Editing an antibody Fv against a Paludibaculum DUF4352 protein

The target is a DUF4352 domain-containing protein from Paludibaculum. The site spans several strands and nearby loops, mixing many acidic side chains with hydrophobic and basic ones.

Target sequence: MKWWLLAFITLASLFLCAAQDQRKQKGALLNVVECKAVRHEDSILLDAKLRNDGEDTIKNVVLTIYFVGPGKKVVATRKTDIDATDIEPGGEAEISLETPFPARTIALRFETRTRMERWIDLKNDGPFPIE

Starting Fv: VH: QVQLQQSGAELARPGASVKLSCKATGYTFTSRSMQWVKQRPGQGMEWIGAIHPYTDFTRYTQKFKGKATLTADKSSSTAFMQLRSLASEDSAVYYCARYYFGNTSDVLDYWGQGTTLTVSS VL: QAVVTQESALTTSPGETVTLTCRSSTGAIGEYDDANWVQEKPDHLFTGLIGGTSNRVPGVPARFSGSLIGDKAALTITGAQTEDEAIYFCALKGAQTWVFGGGTKLTVL

This is the structural model for those sequences.
Amino acid sequence: MKWWLLAFITLASLFLCAAQDQRKQKGALLNVVECKAVRHEDSILLDAKLRNDGEDTIKNVVLTIYFVGPGKKVVATRKTDIDATDIEPGGEAEISLETPFPARTIALRFETRTRMERWIDLKNDGPFPIE
Amino acid sequence: QVQLQQSGAELARPGASVKLSCKATGYTFTSRSMQWVKQRPGQGMEWIGAIHPYTDFTRYTQKFKGKATLTADKSSSTAFMQLRSLASEDSAVYYCARYYFGNTSDVLDYWGQGTTLTVSS
Amino acid sequence: QAVVTQESALTTSPGETVTLTCRSSTGAIGEYDDANWVQEKPDHLFTGLIGGTSNRVPGVPARFSGSLIGDKAALTITGAQTEDEAIYFCALKGAQTWVFGGGTKLTVL
Repeated sequence: MKWWLLAFITLASLFLCAAQDQRKQKGALLNVVECKAVRHEDSILLDAKLRNDGEDTIKNVVLTIYFVGPGKKVVATRKTDIDATDIEPGGEAEISLETPFPARTIALRFETRTRMERWIDLKNDGPFPIE
Repeated sequence: QVQLQQSGAELARPGASVKLSCKATGYTFTSRSMQWVKQRPGQGMEWIGAIHPYTDFTRYTQKFKGKATLTADKSSSTAFMQLRSLASEDSAVYYCARYYFGNTSDVLDYWGQGTTLTVSS
Repeated sequence: QAVVTQESALTTSPGETVTLTCRSSTGAIGEYDDANWVQEKPDHLFTGLIGGTSNRVPGVPARFSGSLIGDKAALTITGAQTEDEAIYFCALKGAQTWVFGGGTKLTVL
């Protein structure tokens, strides 16, 4: 492997990491510790819990819900905030959502960020099958 | 037509418990969740929590965890809220409201007439 | 916890256009939550008017409309009528809870 090629690859990787770090919520880690998704008639009923597994209190969390169809195709997306409650380290936030069933949805996947559009790392983000 | 009929006014002593009811007619009771709201003069309106009668999934505002317990009886199409350890700040009018959503909207479309709770020594 | 702020009172006249506003302490209303408008008439008569920020509940008169104006949600009554005298609550829905504003008392003289 040539040294200058390694240097270019390393430099590009550092630039991408720095850009993502500017957009990432420092010290924040959420974990989906429970998720129950049930279809009833024309709706999806979601009951889930997020735990703060990070070191800092997390504020102003925005949840993105991806409705996933066959072939891992996203068929719909919904963004909502997690009620403006601070989530202390080791604390939990509960999510309860009642929403129309998007056609062809078979699972849910989650993503979290702050209202300021900083990413929050999320463990166990799906896919969660709809029962 | 959708109607939510709430139980009558309650008078209670501090430390007691009360169970309020909300009977739903005019729609399939298990198709939508039932929400509960507290209204005090000068304090505005506070959302207490919700129950979905199909799953019995419940959720509560942090303030009401441990204070309120929501249940539903499918056979009578009735939702219930129990309030425990009553204090003067629990004196209020309590409403049930149906959560409705269509293709594009989420709304509390139908409301019960309210139940007045008075907690006095 | 979010705080939802509304005008405490507004006065209008029959035939006028009036706009009620709703602001969240956590930031702009829209992408992550939606505004709902509920009307309270005398004797605790509550009726849902607008859901999803801009969608009229079926049966609600067309003079009621919902929108976003900058960071705020708005309820506009185009051509106010005397029966529109009521208290109007803004409520925000997120993933967990509803948060209500203090309500705007609308007087139509």

H: and L: mark the binder's heavy and light chains, and unprefixed residues belong to the target. Numbering is sequential along each chain. All structures and all gains or losses in binding are computed predictions, untested by experiment.

At the start, H:Ser33, H:His52, H:Tyr99 and H:Phe101 surround Glu98, while the light chain covers the region around Thr80 and Asp83. Each variant is built on, and compared with, the incumbent, the best design so far.

1. Threonine goes in place of L:Lys93, a CDR-L3 residue near the like-charged Arg78. Predicted binding is essentially unchanged, and the starting design stays. The threonine makes no lasting contact, and L:Gln96 trades its contact with Asp83 for Leu97 and Glu98 while losing a hydrogen bond. Such losses may offset any relief of repulsion.

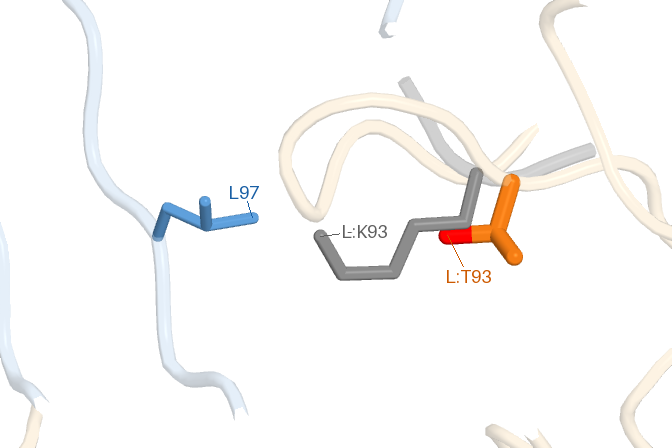
Threonine in place of L:Lys93 near Leu97, with the old side chain gray, the new one orange and the target blue. Here and below, any dashes link polar atoms that lie close in one sampled model; the discussion ignores those that don't recur across predictions.

2. This variant has phenylalanine in place of L:Gly94, which grazes Thr80, and asparagine in place of L:Val99, which has no stable target contact. The two CDR-L3 edits leave the score about level and are not kept. The new ring lies against Asp81, Ala84 and Arg115, while the asparagine finds no partner. Loss of the H:Lys65 salt bridge to Glu94 may cancel the added packing.

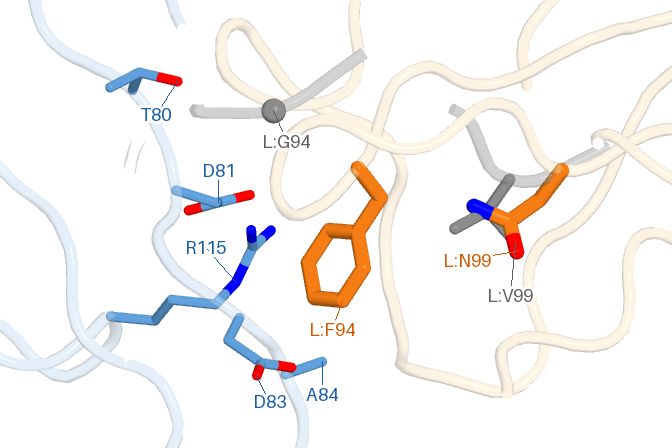
Phenylalanine in place of L:Gly94 and asparagine in place of L:Val99, with Thr80, Asp81, Ala84 and Arg115.

3. The edits are phenylalanine in place of H:Tyr99 and glycine in place of L:Tyr32. The first tyrosine, in CDR-H3, rests on Glu98 and hydrogen-bonds to its backbone; the second, in CDR-L1, covers Val62, Lys79, Thr80, Asp81 and Arg115. The modelled interface improves, making this the incumbent. H:Phe99 keeps the packing without the hydrogen bond, and L:Gly32 has no steady partner. H:Phe101 now reaches Asp42, and L:Glu31 no longer sits close to Glu117. With so much contact lost, the gain is not readily explained, and neither edit can be credited alone.

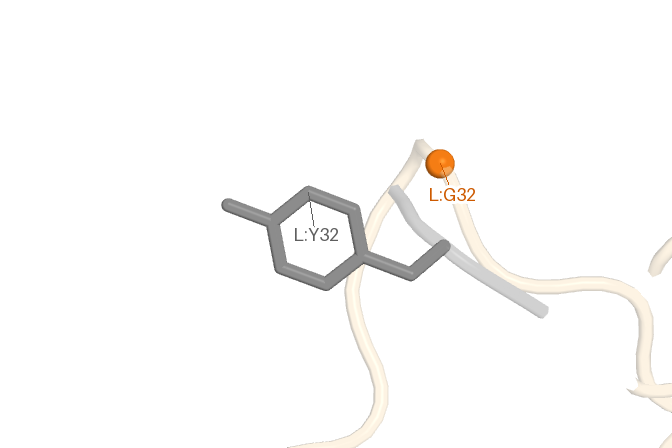
Glycine in place of L:Tyr32, with the old binder laid onto the new pose.

4. Glutamate is tried in place of L:Gln96, which touches Asp83 and hydrogen-bonds to the Ser96 backbone. The variant is inferior by the score and is dropped. The glutamate's backbone bonds to Asp83, but its charge sits near both Asp83 and Glu94. Repulsion is a plausible cost in this setting.

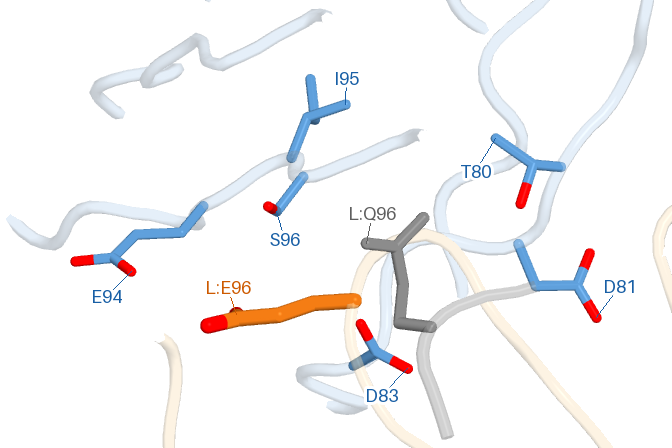
Glutamate in place of L:Gln96, with Asp83, Glu94 and Ser96.

5. Aspartate goes in place of H:Thr28, a CDR-H1 residue that brushes Glu41. Predicted binding is about the same, so the incumbent stands. The aspartate brings a like charge near Glu41, perhaps tolerated because water screens charges at the interface edge.

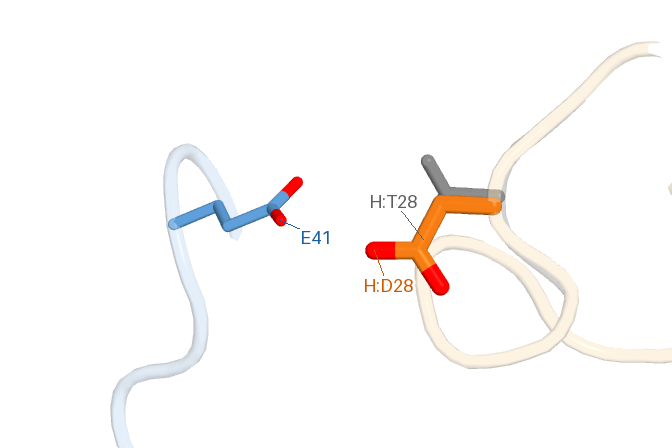
Aspartate in place of H:Thr28, beside Glu41.

6. This variant puts asparagine in place of H:Ser33, which bonds to Glu98 through backbone and side chain, and histidine in place of H:Phe99, which packs against the same glutamate. Predicted binding is sharply reduced, and both edits are discarded. The complex cannot be modelled with confidence. A disturbed fit around Glu98 is a reasonable guess, though either edit could be responsible.

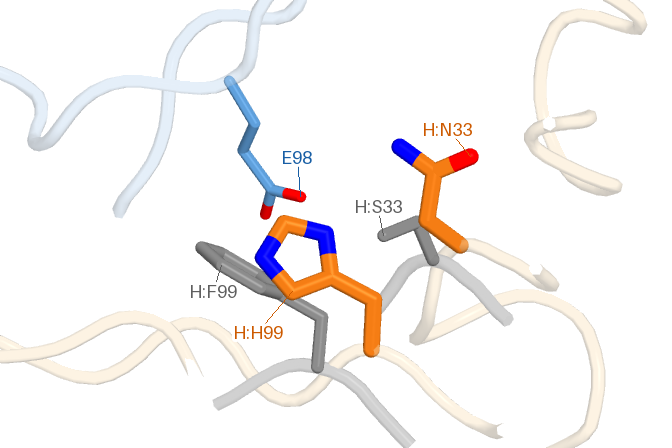
Asparagine in place of H:Ser33 and histidine in place of H:Phe99, with Glu98.

7. Phenylalanine in place of H:Tyr54 is paired with glycine in place of L:Gln96. The CDR-H2 tyrosine lies against Val38 and His40, and the glutamine contacts Asp83 and Ser96. The score hardly moves, and the incumbent remains. The ring still meets His40, the glycine bonds to Ser96 backbone to backbone, and H:Arg59 exchanges its Ser96 hydrogen bond for a salt bridge to Glu94. The hydroxyl and the glutamine side chain appear dispensable, at least together.

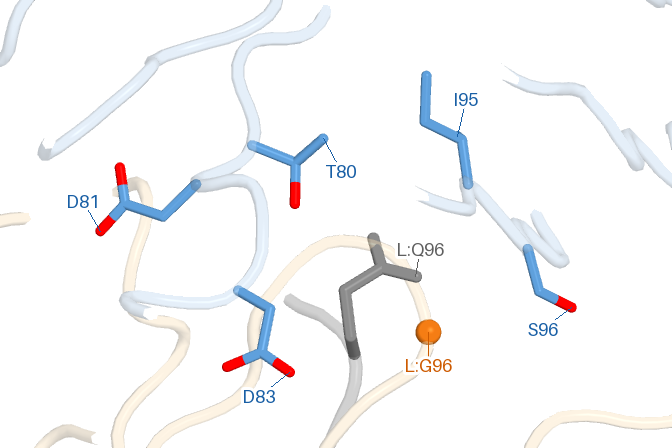
Glycine in place of L:Gln96, with Asp83, Ile95 and Ser96.

8. Methionine goes in place of H:Phe101, whose CDR-H3 ring contacts Asp42, Ser43, Glu98, Thr99 and Pro100. The modelled interface deteriorates greatly, and the edit is dropped. Methionine reaches all of these except Asp42, but H:Ser33 loses its backbone bond to Glu98 and H:His52 its packing there. A flexible chain probably braces this region less well than a flat ring.

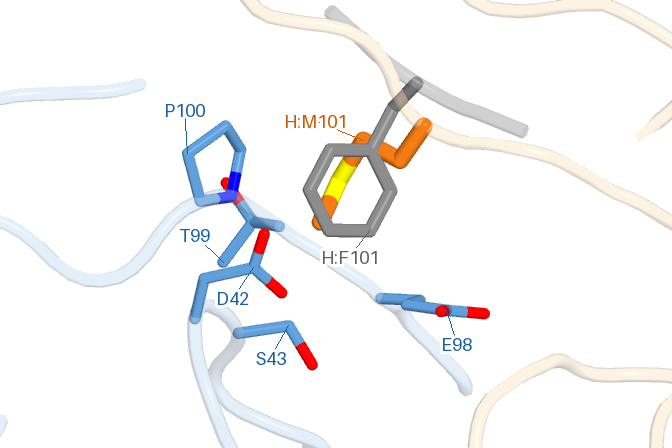
Methionine in place of H:Phe101, with Asp42, Ser43, Glu98, Thr99 and Pro100.

9. The edits are threonine in place of H:Ser31, which skims His40, Glu41, Ser43 and Glu98, and lysine in place of H:Phe101, the ring contacting Asp42, Ser43 and Glu98 through Pro100. The variant is far inferior by the score and is set aside. No reliable binding mode emerges. Nearby acids might seem to suit lysine, but loss of the ring is the likelier problem, although the threonine may contribute.

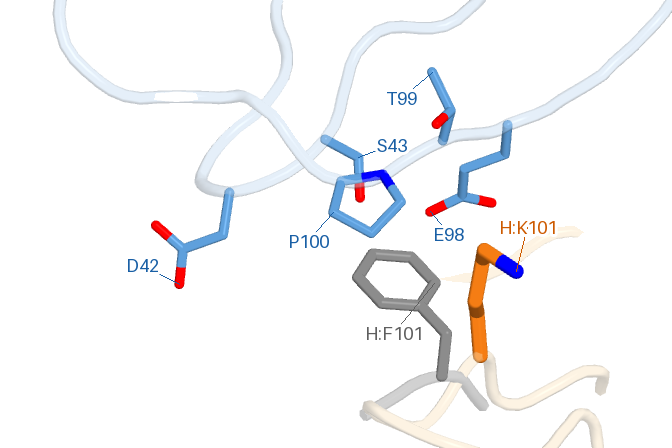
Lysine in place of H:Phe101, with Asp42, Glu98 and Pro100.

10. Asparagine in place of H:Ser33, the hydrogen-bond partner of Glu98, now comes with histidine in place of H:Phe57, which covers Lys36, Leu45, Leu46 and Asp47 from CDR-H2. Predicted binding is greatly reduced, and neither edit is kept. The binder's placement is too uncertain to assign contacts. The asparagine shared with variant 6 suggests that this position needs a small residue, but it is not tested alone.

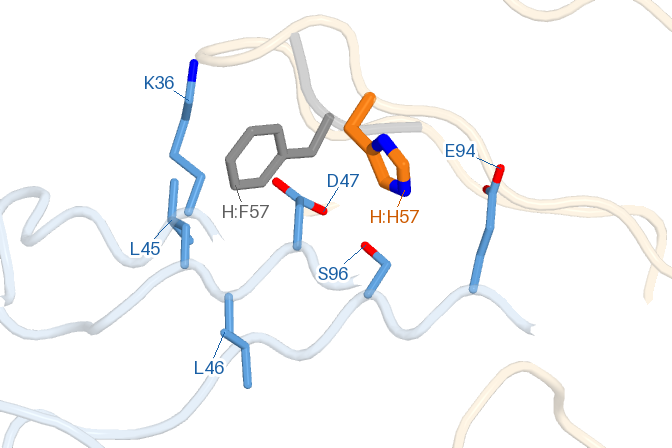
Histidine in place of H:Phe57, with Lys36, Leu45, Leu46 and Asp47.

11. Tryptophan goes in place of H:Phe101, which touches Asp42, Ser43 and Glu98 through Pro100. By the score this is much inferior, and the incumbent stays. The larger ring keeps the other contacts but loses Glu98, and H:Arg59 loses its bond to Ser96. Together with methionine and lysine, this suggests that the site needs phenylalanine's particular size and shape.

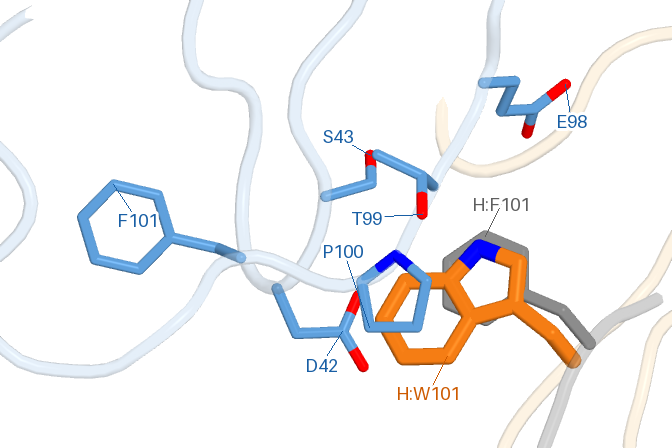
Tryptophan in place of H:Phe101, with Asp42, Glu98, Pro100 and the target's own Phe101.

12. Asparagine is tried in place of H:Tyr54, which rests on Val38 and His40. Predicted binding is reduced, so the edit is dropped. The asparagine holds no contact, the binder shifts, and H:Phe57 leaves Lys36 and Leu46. Since phenylalanine is tolerated in variant 7, the ring seems to be what matters.

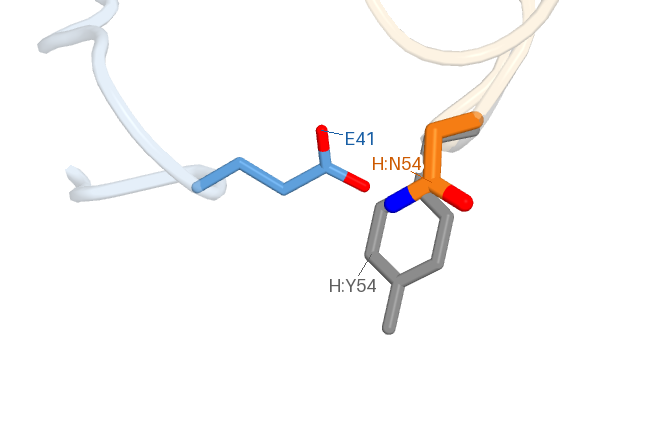
Asparagine in place of H:Tyr54 near Glu41, with the old binder laid onto the new pose.

13. This variant has isoleucine in place of H:Phe57, which covers Lys36 and Leu45 through Asp47, and glutamate in place of L:Gln96, which contacts Asp83 and Ser96. It is superior by the score, and both edits carry forward. The binder repositions, with H:Ile57 touching only Asp47. L:Glu96 packs against Glu94 and Ser96 and bonds to Asp83 through its backbone, despite the like charges. H:Arg59 gains salt bridges to Asp47 and Glu94. Because glutamate alone is unfavorable in variant 4, the smaller isoleucine may permit a pose whose new pairings outweigh the repulsion.

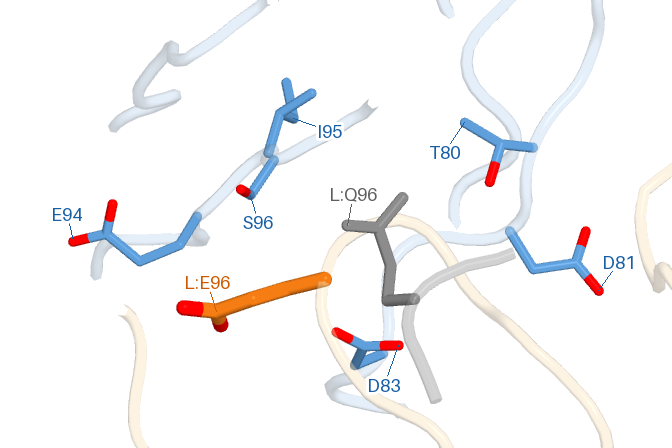
Glutamate in place of L:Gln96, with Asp83, Glu94, Ile95 and Ser96.

14. Glutamine goes in place of L:Asp33, a CDR-L1 residue that forms a salt bridge with Arg115 and lies near Asp81. Predicted binding is improved, giving a new incumbent. The neutral amide packs against Asp81. Removing the repulsion apparently outweighs losing the salt bridge.

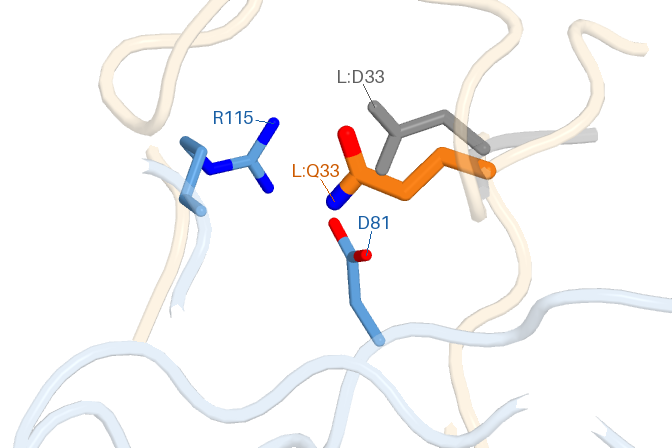
Glutamine in place of L:Asp33, with Asp81 and Arg115.

15. The edits are tyrosine in place of H:Phe99, which rests on Glu98, and serine in place of L:Gly94, whose backbone now bonds to Thr80. The modelled interface deteriorates severely, and the incumbent is retained. Tyrosine regains its bond to the Glu98 backbone, but serine only grazes Thr80, Asp81 and Asp83. The H:Arg59 salt bridges and the L:Gln33 packing disappear. Serine may disturb a closely fitted CDR-L3, though the two edits cannot be separated.

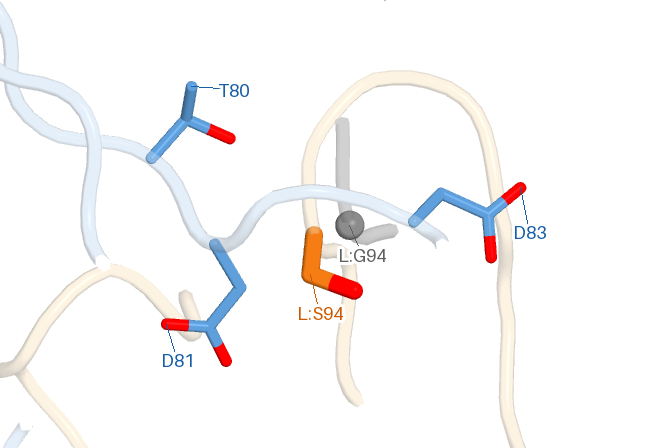
Serine in place of L:Gly94, with Thr80, Asp81 and Asp83.

The best design is variant 14, far superior to the start by the score and with a confidently predicted interface. It carries H:Ile57, H:Phe99, L:Gly32, L:Gln33 and L:Glu96.

Final Fv: VH: QVQLQQSGAELARPGASVKLSCKATGYTFTSRSMQWVKQRPGQGMEWIGAIHPYTDITRYTQKFKGKATLTADKSSSTAFMQLRSLASEDSAVYYCARFYFGNTSDVLDYWGQGTTLTVSS VL: QAVVTQESALTTSPGETVTLTCRSSTGAIGEGQDANWVQEKPDHLFTGLIGGTSNRVPGVPARFSGSLIGDKAALTITGAQTEDEAIYFCALKGAETWVFGGGTKLTVL

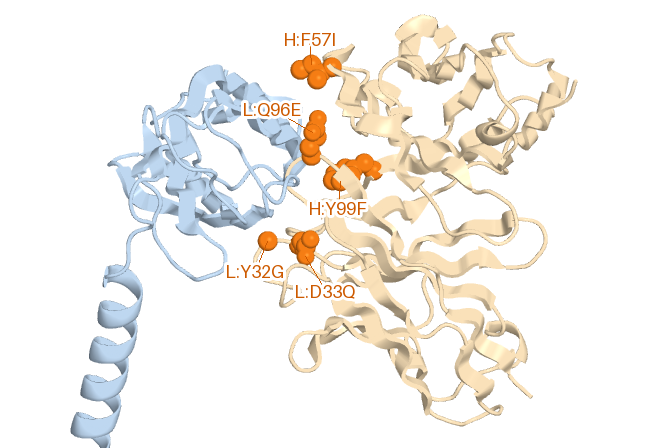
The final complex, with the target pale blue, the binder pale orange and side chains that differ from the start as orange spheres.

The predictions favor a close heavy-chain fit around Glu98, with hydrogen bonds from H:Ser33 and H:His52 and packing from H:Phe99 and H:Phe101. The clearest preference is for H:Phe101. They also favor an aromatic ring at H:54 against His40, and H:Arg59 paired with Asp47 and Glu94, as seen when H:Ile57 and L:Glu96 come together.

On the light chain, the predictions favor a neutral amide at L:33 beside Asp81, and small residues at L:32, L:94 and L:95 whose backbones bond to Thr80 or Asp81. They argue against flexible, charged or larger replacements for H:Phe101 and against losing the ring at H:54. Less certainly, they discourage enlarging H:Ser33 or putting serine at L:94. Like charges need judging in context: an acid is tolerated at H:28, better removed at L:33, and accepted at L:96 only alongside H:Ile57.